The starting design was a nanobody directed at ClpS, the adapter protein of the ATP-dependent Clp protease.

Target sequence: MGVMSIALPDVDREVQQRESPEHPAVWQTVVWNDPVNLMSYVVHVFRSYFGFSTDRATALMMDVHERGHAVVAEGPREQMELHAQAMHDYGLWATVRRIPR

Starting binder: QVQLQESGGGLVQPGGSLRLSCAASGRTSNILLMSWFRQAPGKEREFVAVAVWKPGVLFYADSVQGRFTVSRDDAKNTVYLQMNSLKPEDTAVYYCAIKIKESLDGQATYWGQGTQVTVSS

Backbone model:
Amino acid sequence: MGVMSIALPDVDREVQQRESPEHPAVWQTVVWNDPVNLMSYVVHVFRSYFGFSTDRATALMMDVHERGHAVVAEGPREQMELHAQAMHDYGLWATVRRIPR
Amino acid sequence: QVQLQESGGGLVQPGGSLRLSCAASGRTSNILLMSWFRQAPGKEREFVAVAVWKPGVLFYADSVQGRFTVSRDDAKNTVYLQMNSLKPEDTAVYYCAIKIKESLDGQATYWGQGTQVTVSS
């Protein structure tokens, strides 16, 4: 089950293929609302980790609270996965998804 | 399972101090954060403070900044809330919450039963 070496020597090629014009892969990091609502803490995390302004971080937090989720980043899959892991480390619920086309 | 036990609540005069404790027991590997909330009669529960494990962050609501201090004792899986310069507006039931990473992307939140803090003359 573990063909772990199939991608390692080609990491640079995988990144390039994800960004190629023929196969543009745009992914999102999505933060979801959860039962423990830490509204001001969420704003703090968005400002501290992503460097957002207070206004933008607050708007995103309100989307999480009112709409159940907010898109906090877009880009290559591996970077969006790193963002989602960071959100998990701060105790936020987050997933990664491909932009629907 | 995780169980939380709060203690340290009580009646105190304005300007006084209390120290709340929240001890976690059970499956406490992979703690993401432990936090304090409070709920006054007729109001929604509000965030007070949080201790975040991996990044090591301590963060406070504006209303308690400078008066309350959260700290943690990793050996005992316990967080404390030192409450100084208490005001009648701090009167509430204080709840401890813990968020734990249980698997892959799974997280679970557990709550304590709450401890009453009353600030009155």

Numbering is sequential along each chain, not by an antibody scheme. The binder's framework residues Phe37 and Phe47 lay against the target loop from Val36 to Leu38, while CDR2 covered the helical surface around target Tyr41 and Tyr90. In CDR3, Lys99 formed a salt bridge with target Asp34 and a hydrogen bond to the backbone of target Gly91.

Each variant was made from, and compared with, the working design, meaning the best one so far. All structures and outcomes here were computed, not measured.

## Variant 1: P55A+V57L

Once P55A+V57L was introduced, the predicted interaction with ClpS weakened sharply. In CDR2, Pro55 had rested against target Asp89 and Tyr90, while Val57 had only grazed the surface. The variant could not be placed reliably, so no new contacts were available to explain the loss. The starting design was kept.

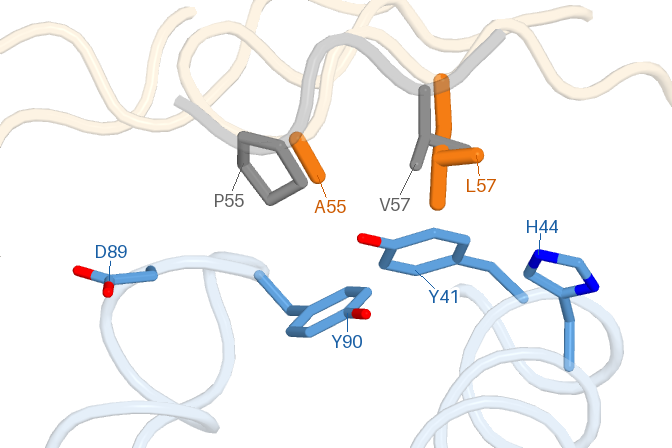
P55A and V57L near target Tyr41, His44, Asp89 and Tyr90, with old side chains gray, new ones orange and target residues blue. Only one of the repeated predictions is pictured each time, with dashes for its possible hydrogen bonds; some don't hold up in repeat predictions, and the text doesn't count them.

## Variant 2: P55S+F59P+D105I

Grafting P55S+F59P+D105I onto the working design loosened its predicted grip. Binder Phe59 had covered target Ser40, Tyr41 and His44, which proline's small ring is ill suited to span. That may have mattered, but the other mutations also replaced contacting residues, and no dependable pose emerged. None was retained.

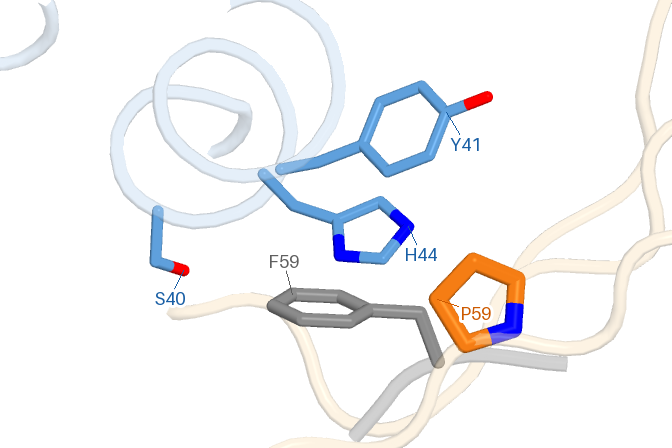
F59P beside target Ser40, Tyr41 and His44.

## Variant 3: D105P+T109V

For predicted binding, D105P+T109V was beneficial. In CDR3, Thr109 had touched target Val36, and valine reached target Pro35 as well, plausibly because a methyl suits this nonpolar patch better than a hydroxyl. Binder Pro105 gave up the aspartate's contact with target His88 and just brushed target Trp93, against which binder Gln107 now settled. Both mutations entered the working design.

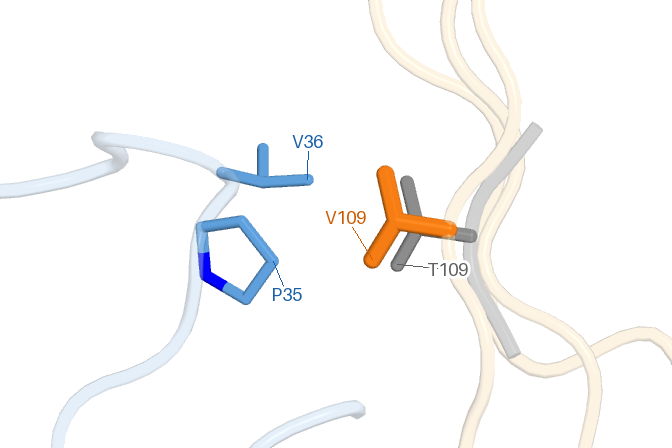
T109V beside target Pro35 and Val36.

## Variant 4: L32V+S35F+K101Q

The L32V+S35F+K101Q variant was predicted to engage ClpS less strongly than the working design, and was dropped. In CDR1, Phe35 met target Leu38, which serine had hardly reached, but the shorter Val32 drew back from target Gly91. Binder Gln101 made no lasting contact. Binder Phe47 also moved from target Leu38 to Tyr41, suggesting that the new ring crowded its neighbours.

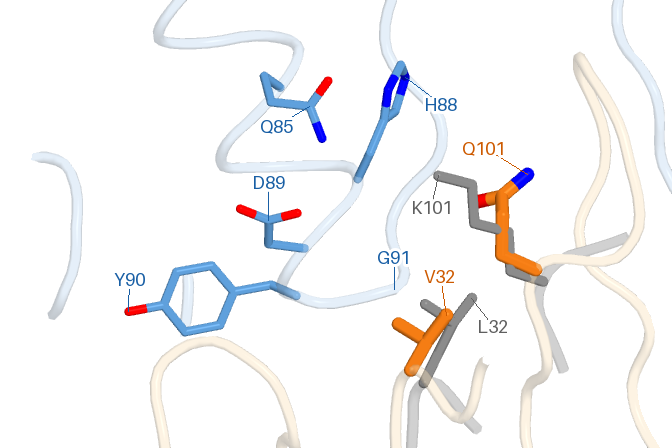
L32V and K101Q with target Gln85, His88 and Gly91.

## Variant 5: V50H+P105T

With V50H+P105T in place, the modelled interaction weakened, and the pair was set aside. Binder His50 touched target Tyr41 as valine had, and binder Thr105 skimmed target Trp93 much like proline. However, the nanobody shifted and its Phe37 left target Asn37, perhaps to accommodate the larger, more polar histidine.

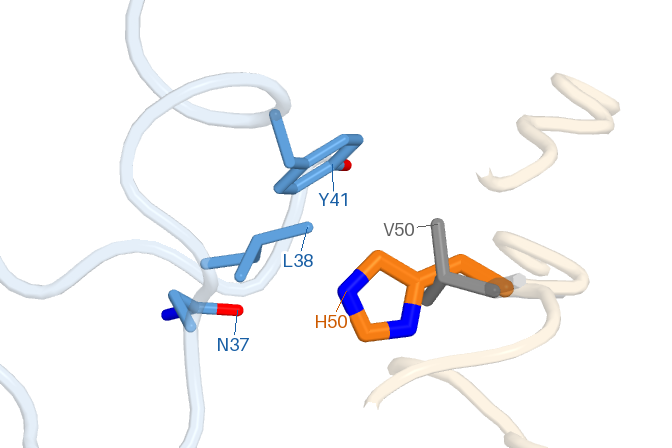
V50H near target Asn37, Leu38 and Tyr41.

## Variant 6: S35L+V109Y

Adding S35L+V109Y improved the working design's predicted grip, and both mutations were carried forward. Binder Leu35 supplied a hydrophobic partner for target Leu38. Binder Tyr109 kept the contacts with target Pro35 and Val36, and also leaned against and hydrogen-bonded to target Asp34. Tyrosine suits such a site, offering a ring for the nonpolar surface and a hydroxyl for the carboxylate. Together the gains apparently outweighed losses that included binder Gln107's hydrogen bond to the backbone of target Leu92.

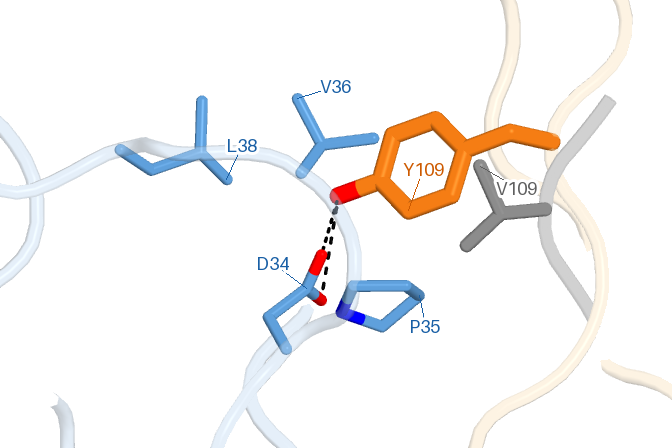
V109Y with target Asp34, Pro35, Val36 and Leu38.

## Variant 7: V50H+W53R

As far as computed binding went, V50H+W53R was highly detrimental and was discarded. Binder Val50 had sat against target Tyr41, whereas binder Trp53 had no consistent partner. Histidine was again a suspect, but without a trustworthy pose the cause remained open.

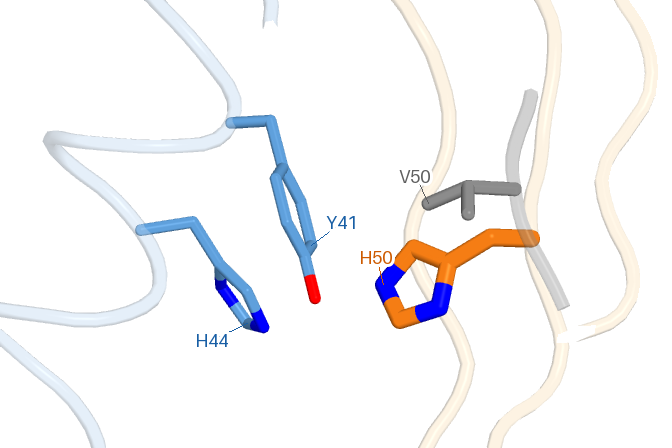
V50H beside target Tyr41 and His44.

## Variant 8: P105T+Y109V

The P105T+Y109V variant engaged ClpS far less strongly in the predictions, so the working design stood. Binder Val109 held only target Val36, losing Pro35 and the hydrogen bond to Asp34. Binder Thr105 also eased away from target Trp93, where proline had come to rest. Binder Leu35 was still present, so it evidently could not make up for these changes.

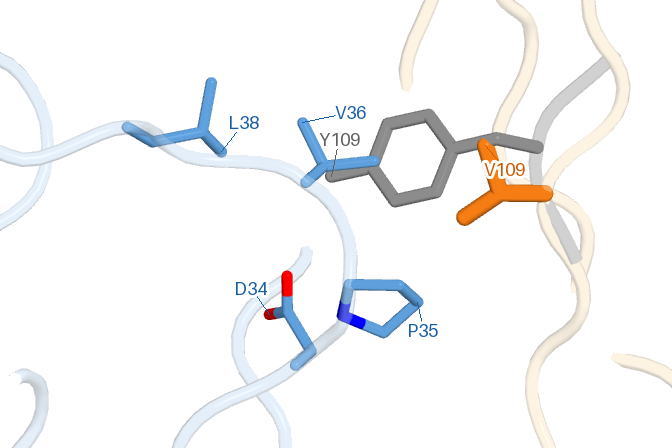
Y109V against target Asp34, Pro35 and Val36.

## Variant 9: L32Q+K99N

Once L32Q+K99N was introduced, the computed interaction weakened greatly. Binder Asn99, shorter than lysine and uncharged, lost the salt bridge to target Asp34 and the hydrogen bond to target Gly91. This was a likely cause, although binder Gln32 also made looser contact with that glycine than leucine had. Neither mutation was kept.

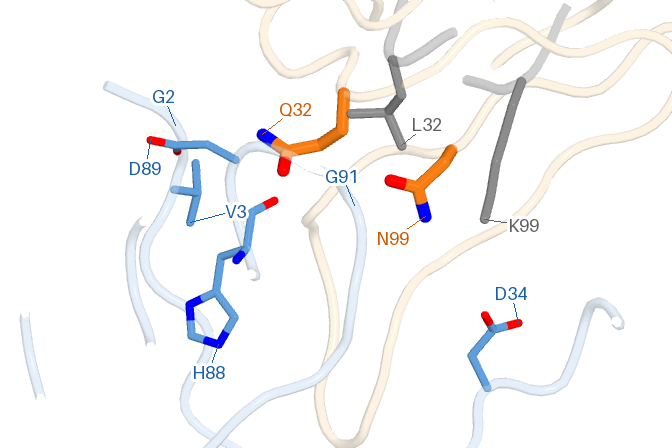
L32Q and K99N near target Asp34, His88, Asp89 and Gly91.

## Variant 10: L33F+Y109D

Grafting on L33F+Y109D severely loosened the predicted grip, and the variant was rejected. Binder Leu33 had lain against target Gly91, where a ring might not fit. Aspartate at binder position 109 would also bring a negative charge near target Asp34. Both ideas were conjecture, since the binder's placement was uncertain.

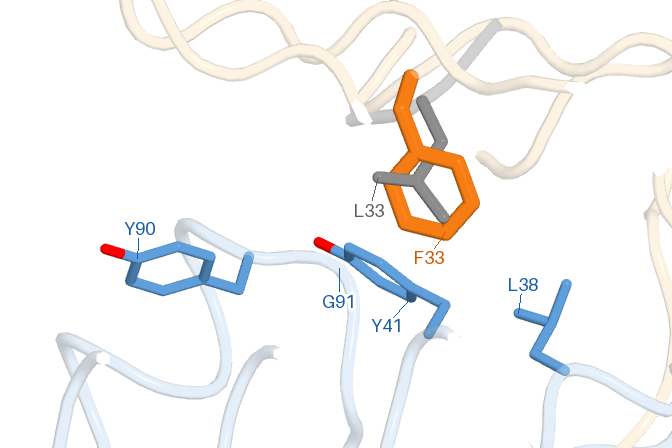
L33F laid onto the earlier design's pose, near target Leu38, Tyr41, Tyr90 and Gly91.

## Variant 11: L33H+Y109D

For modelled binding, L33H+Y109D was strongly detrimental and was not adopted. It too gave no reliable pose. The shared Y109D pointed to the loss of tyrosine's hold on the target's Asp34 loop, but both variants also replaced binder Leu33, so the effects could not be separated.

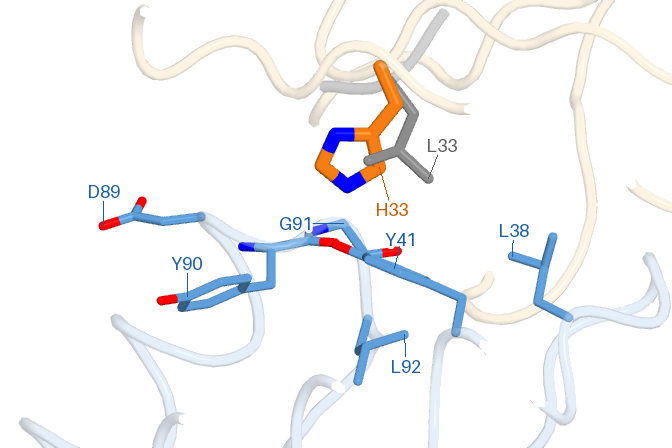
L33H overlaid on the earlier design's pose, near target Tyr41, Tyr90 and Gly91.

## Variant 12: P55N+K99H

The P55N+K99H variant was expected to bind less strongly than the working design, which stayed unchanged. Binder position 55 touched the target only lightly before and after. Binder His99 preserved the hydrogen bond to target Gly91 but not the salt bridge to target Asp34, suggesting that a mostly neutral ring could do only part of lysine's job.

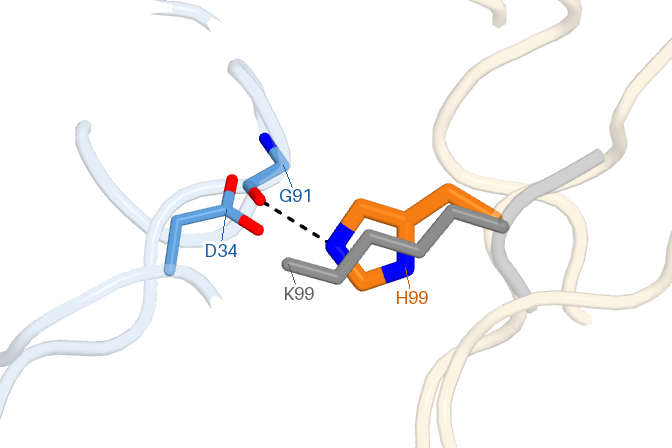
K99H with target Asp34 and Gly91.

## Variant 13: W53R+K101P+P105T

Once W53R+K101P+P105T was introduced, the predicted interaction strengthened, and this became the working design. Direct contacts did not explain the gain, as none of the new side chains steadily touched ClpS. Elsewhere, binder Lys54 and Val57 closed onto target Tyr90, while binder Leu32 left target Gly91. The mutations may have acted together by reshaping the loops.

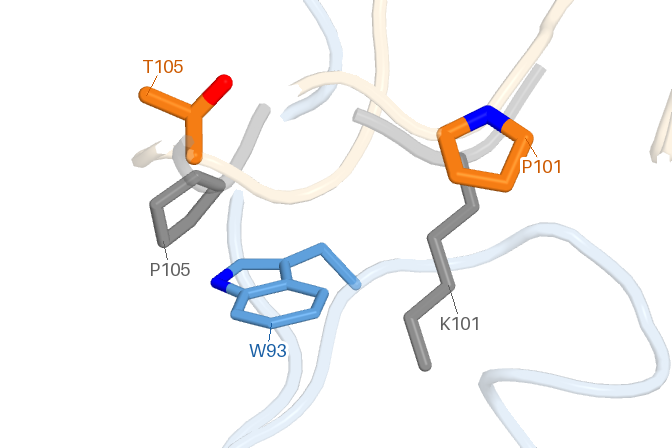
K101P and P105T with target Trp93.

## Variant 14: L35S+V50H+L104S

Adding L35S+V50H+L104S greatly loosened the modelled grip, and the set was dropped. Binder Ser35 lost target Leu38, and binder Ser104 made only glancing contacts around target Trp93. Binder His50 stayed on target Tyr41, but the pose moved, separating binder Leu33 from target Gly91 and binder Val52 from target Tyr41.

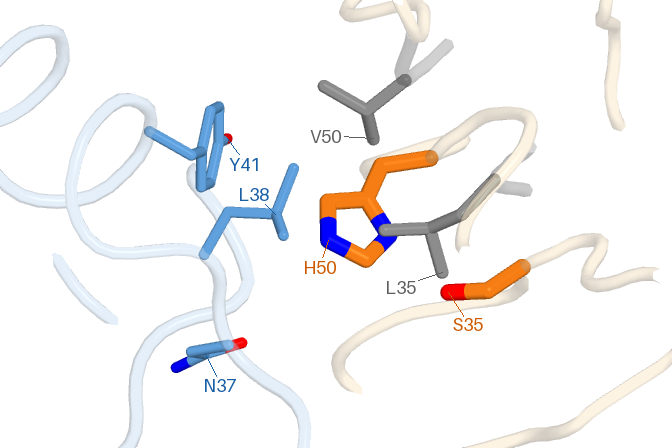
L35S and V50H near target Asn37, Leu38 and Tyr41.

## Variant 15: V50H+L104S

In terms of predicted binding, V50H+L104S was very detrimental and was also dropped. Even with Leu35 retained, the binder shifted, its Leu33 and Val52 lost the same contacts, and its Phe59 left target His44. The recurring displacement suggested that histidine fitted poorly against target Tyr41.

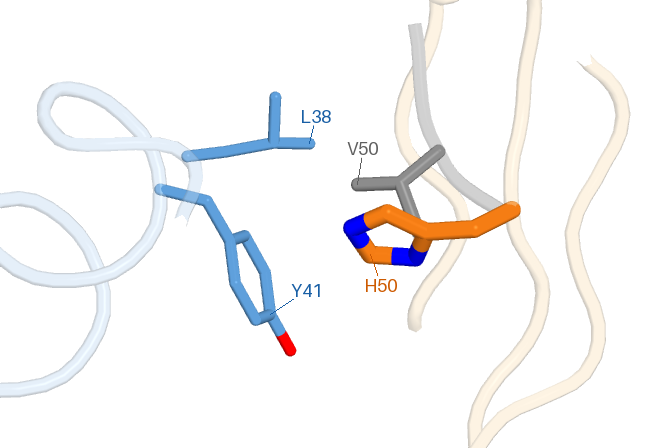
V50H beside target Leu38 and Tyr41.

## Variant 16: V57L+T105I+Y109H

The V57L+T105I+Y109H variant was computed to engage ClpS much less strongly, and was not kept. Binder Leu57 still met target Tyr90, and binder Ile105 gained target Thr95. However, binder His109 covered target Pro35 and Val36 without bonding to Asp34, and binder Val52 and Lys54 came off target Tyr90. Either loss could have contributed.

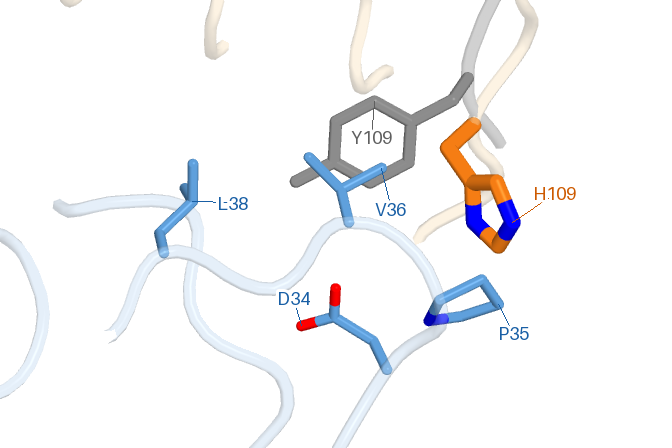
Y109H near target Asp34, Pro35 and Val36.

## Variant 17: L35S+V50H+Y109V

With L35S+V50H+Y109V introduced, the predicted interaction weakened sharply, leaving the working design in place. Binder Ser35 no longer reached target Leu38, and binder Val109 could not hydrogen-bond to target Asp34. Binder His50 remained against target Tyr41, again in a shifted pose. New contacts from binder Leu32 to target His88 and Trp93 apparently did not compensate.

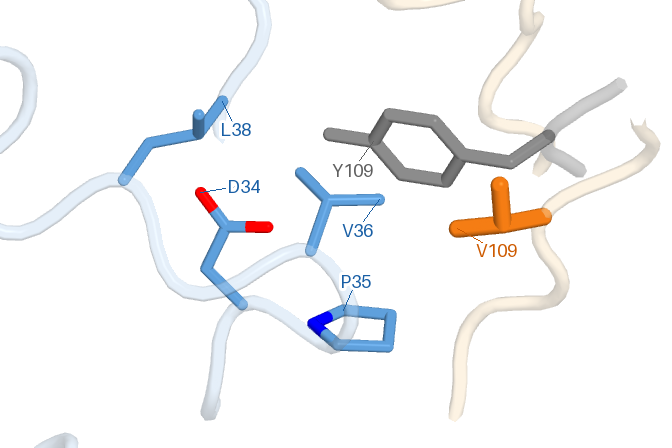
Y109V with target Asp34, Pro35, Val36 and Leu38.

## The final design and its lessons

The best design was variant 13, which differed from the start by S35L+W53R+K101P+D105T+T109Y. It was predicted to bind far better than the starting nanobody, with a confidently modelled interface.

Final binder: QVQLQESGGGLVQPGGSLRLSCAASGRTSNILLMLWFRQAPGKEREFVAVAVRKPGVLFYADSVQGRFTVSRDDAKNTVYLQMNSLKPEDTAVYYCAIKIPESLTGQAYYWGQGTQVTVSS

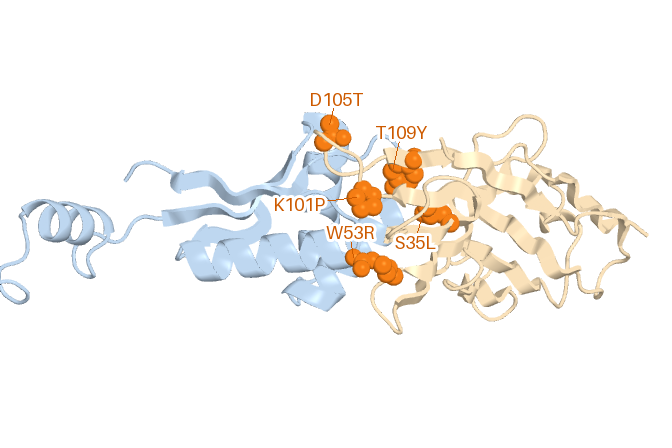
The final complex, with the target pale blue, the binder pale orange and side chains that differ from the start as orange spheres.

Because mutations always came in groups, the preferences at single positions are inferences. At the target loop from Asp34 to Leu38, the predictions favored polar bonds supported by hydrophobic packing. Binder position 99 did best with a long, positive lysine linking target Asp34 and Gly91, and position 109 with a tyrosine that bonded to target Asp34 while covering Pro35 and Val36. Binder Leu35 and Phe47 provided nonpolar surface for target Leu38, as binder Phe37 and Trp111 did for target Val36.

Around target Tyr41 and Tyr90, the models favored compact valines at binder positions 50, 52 and 57 and an aromatic Phe59, with binder Lys54 against target Asp89 and Tyr90 and binder Leu33 against target Gly91. They disfavored variants that put histidine at binder position 50, removed the charge at 99, or replaced Tyr109 with a smaller or acidic side chain.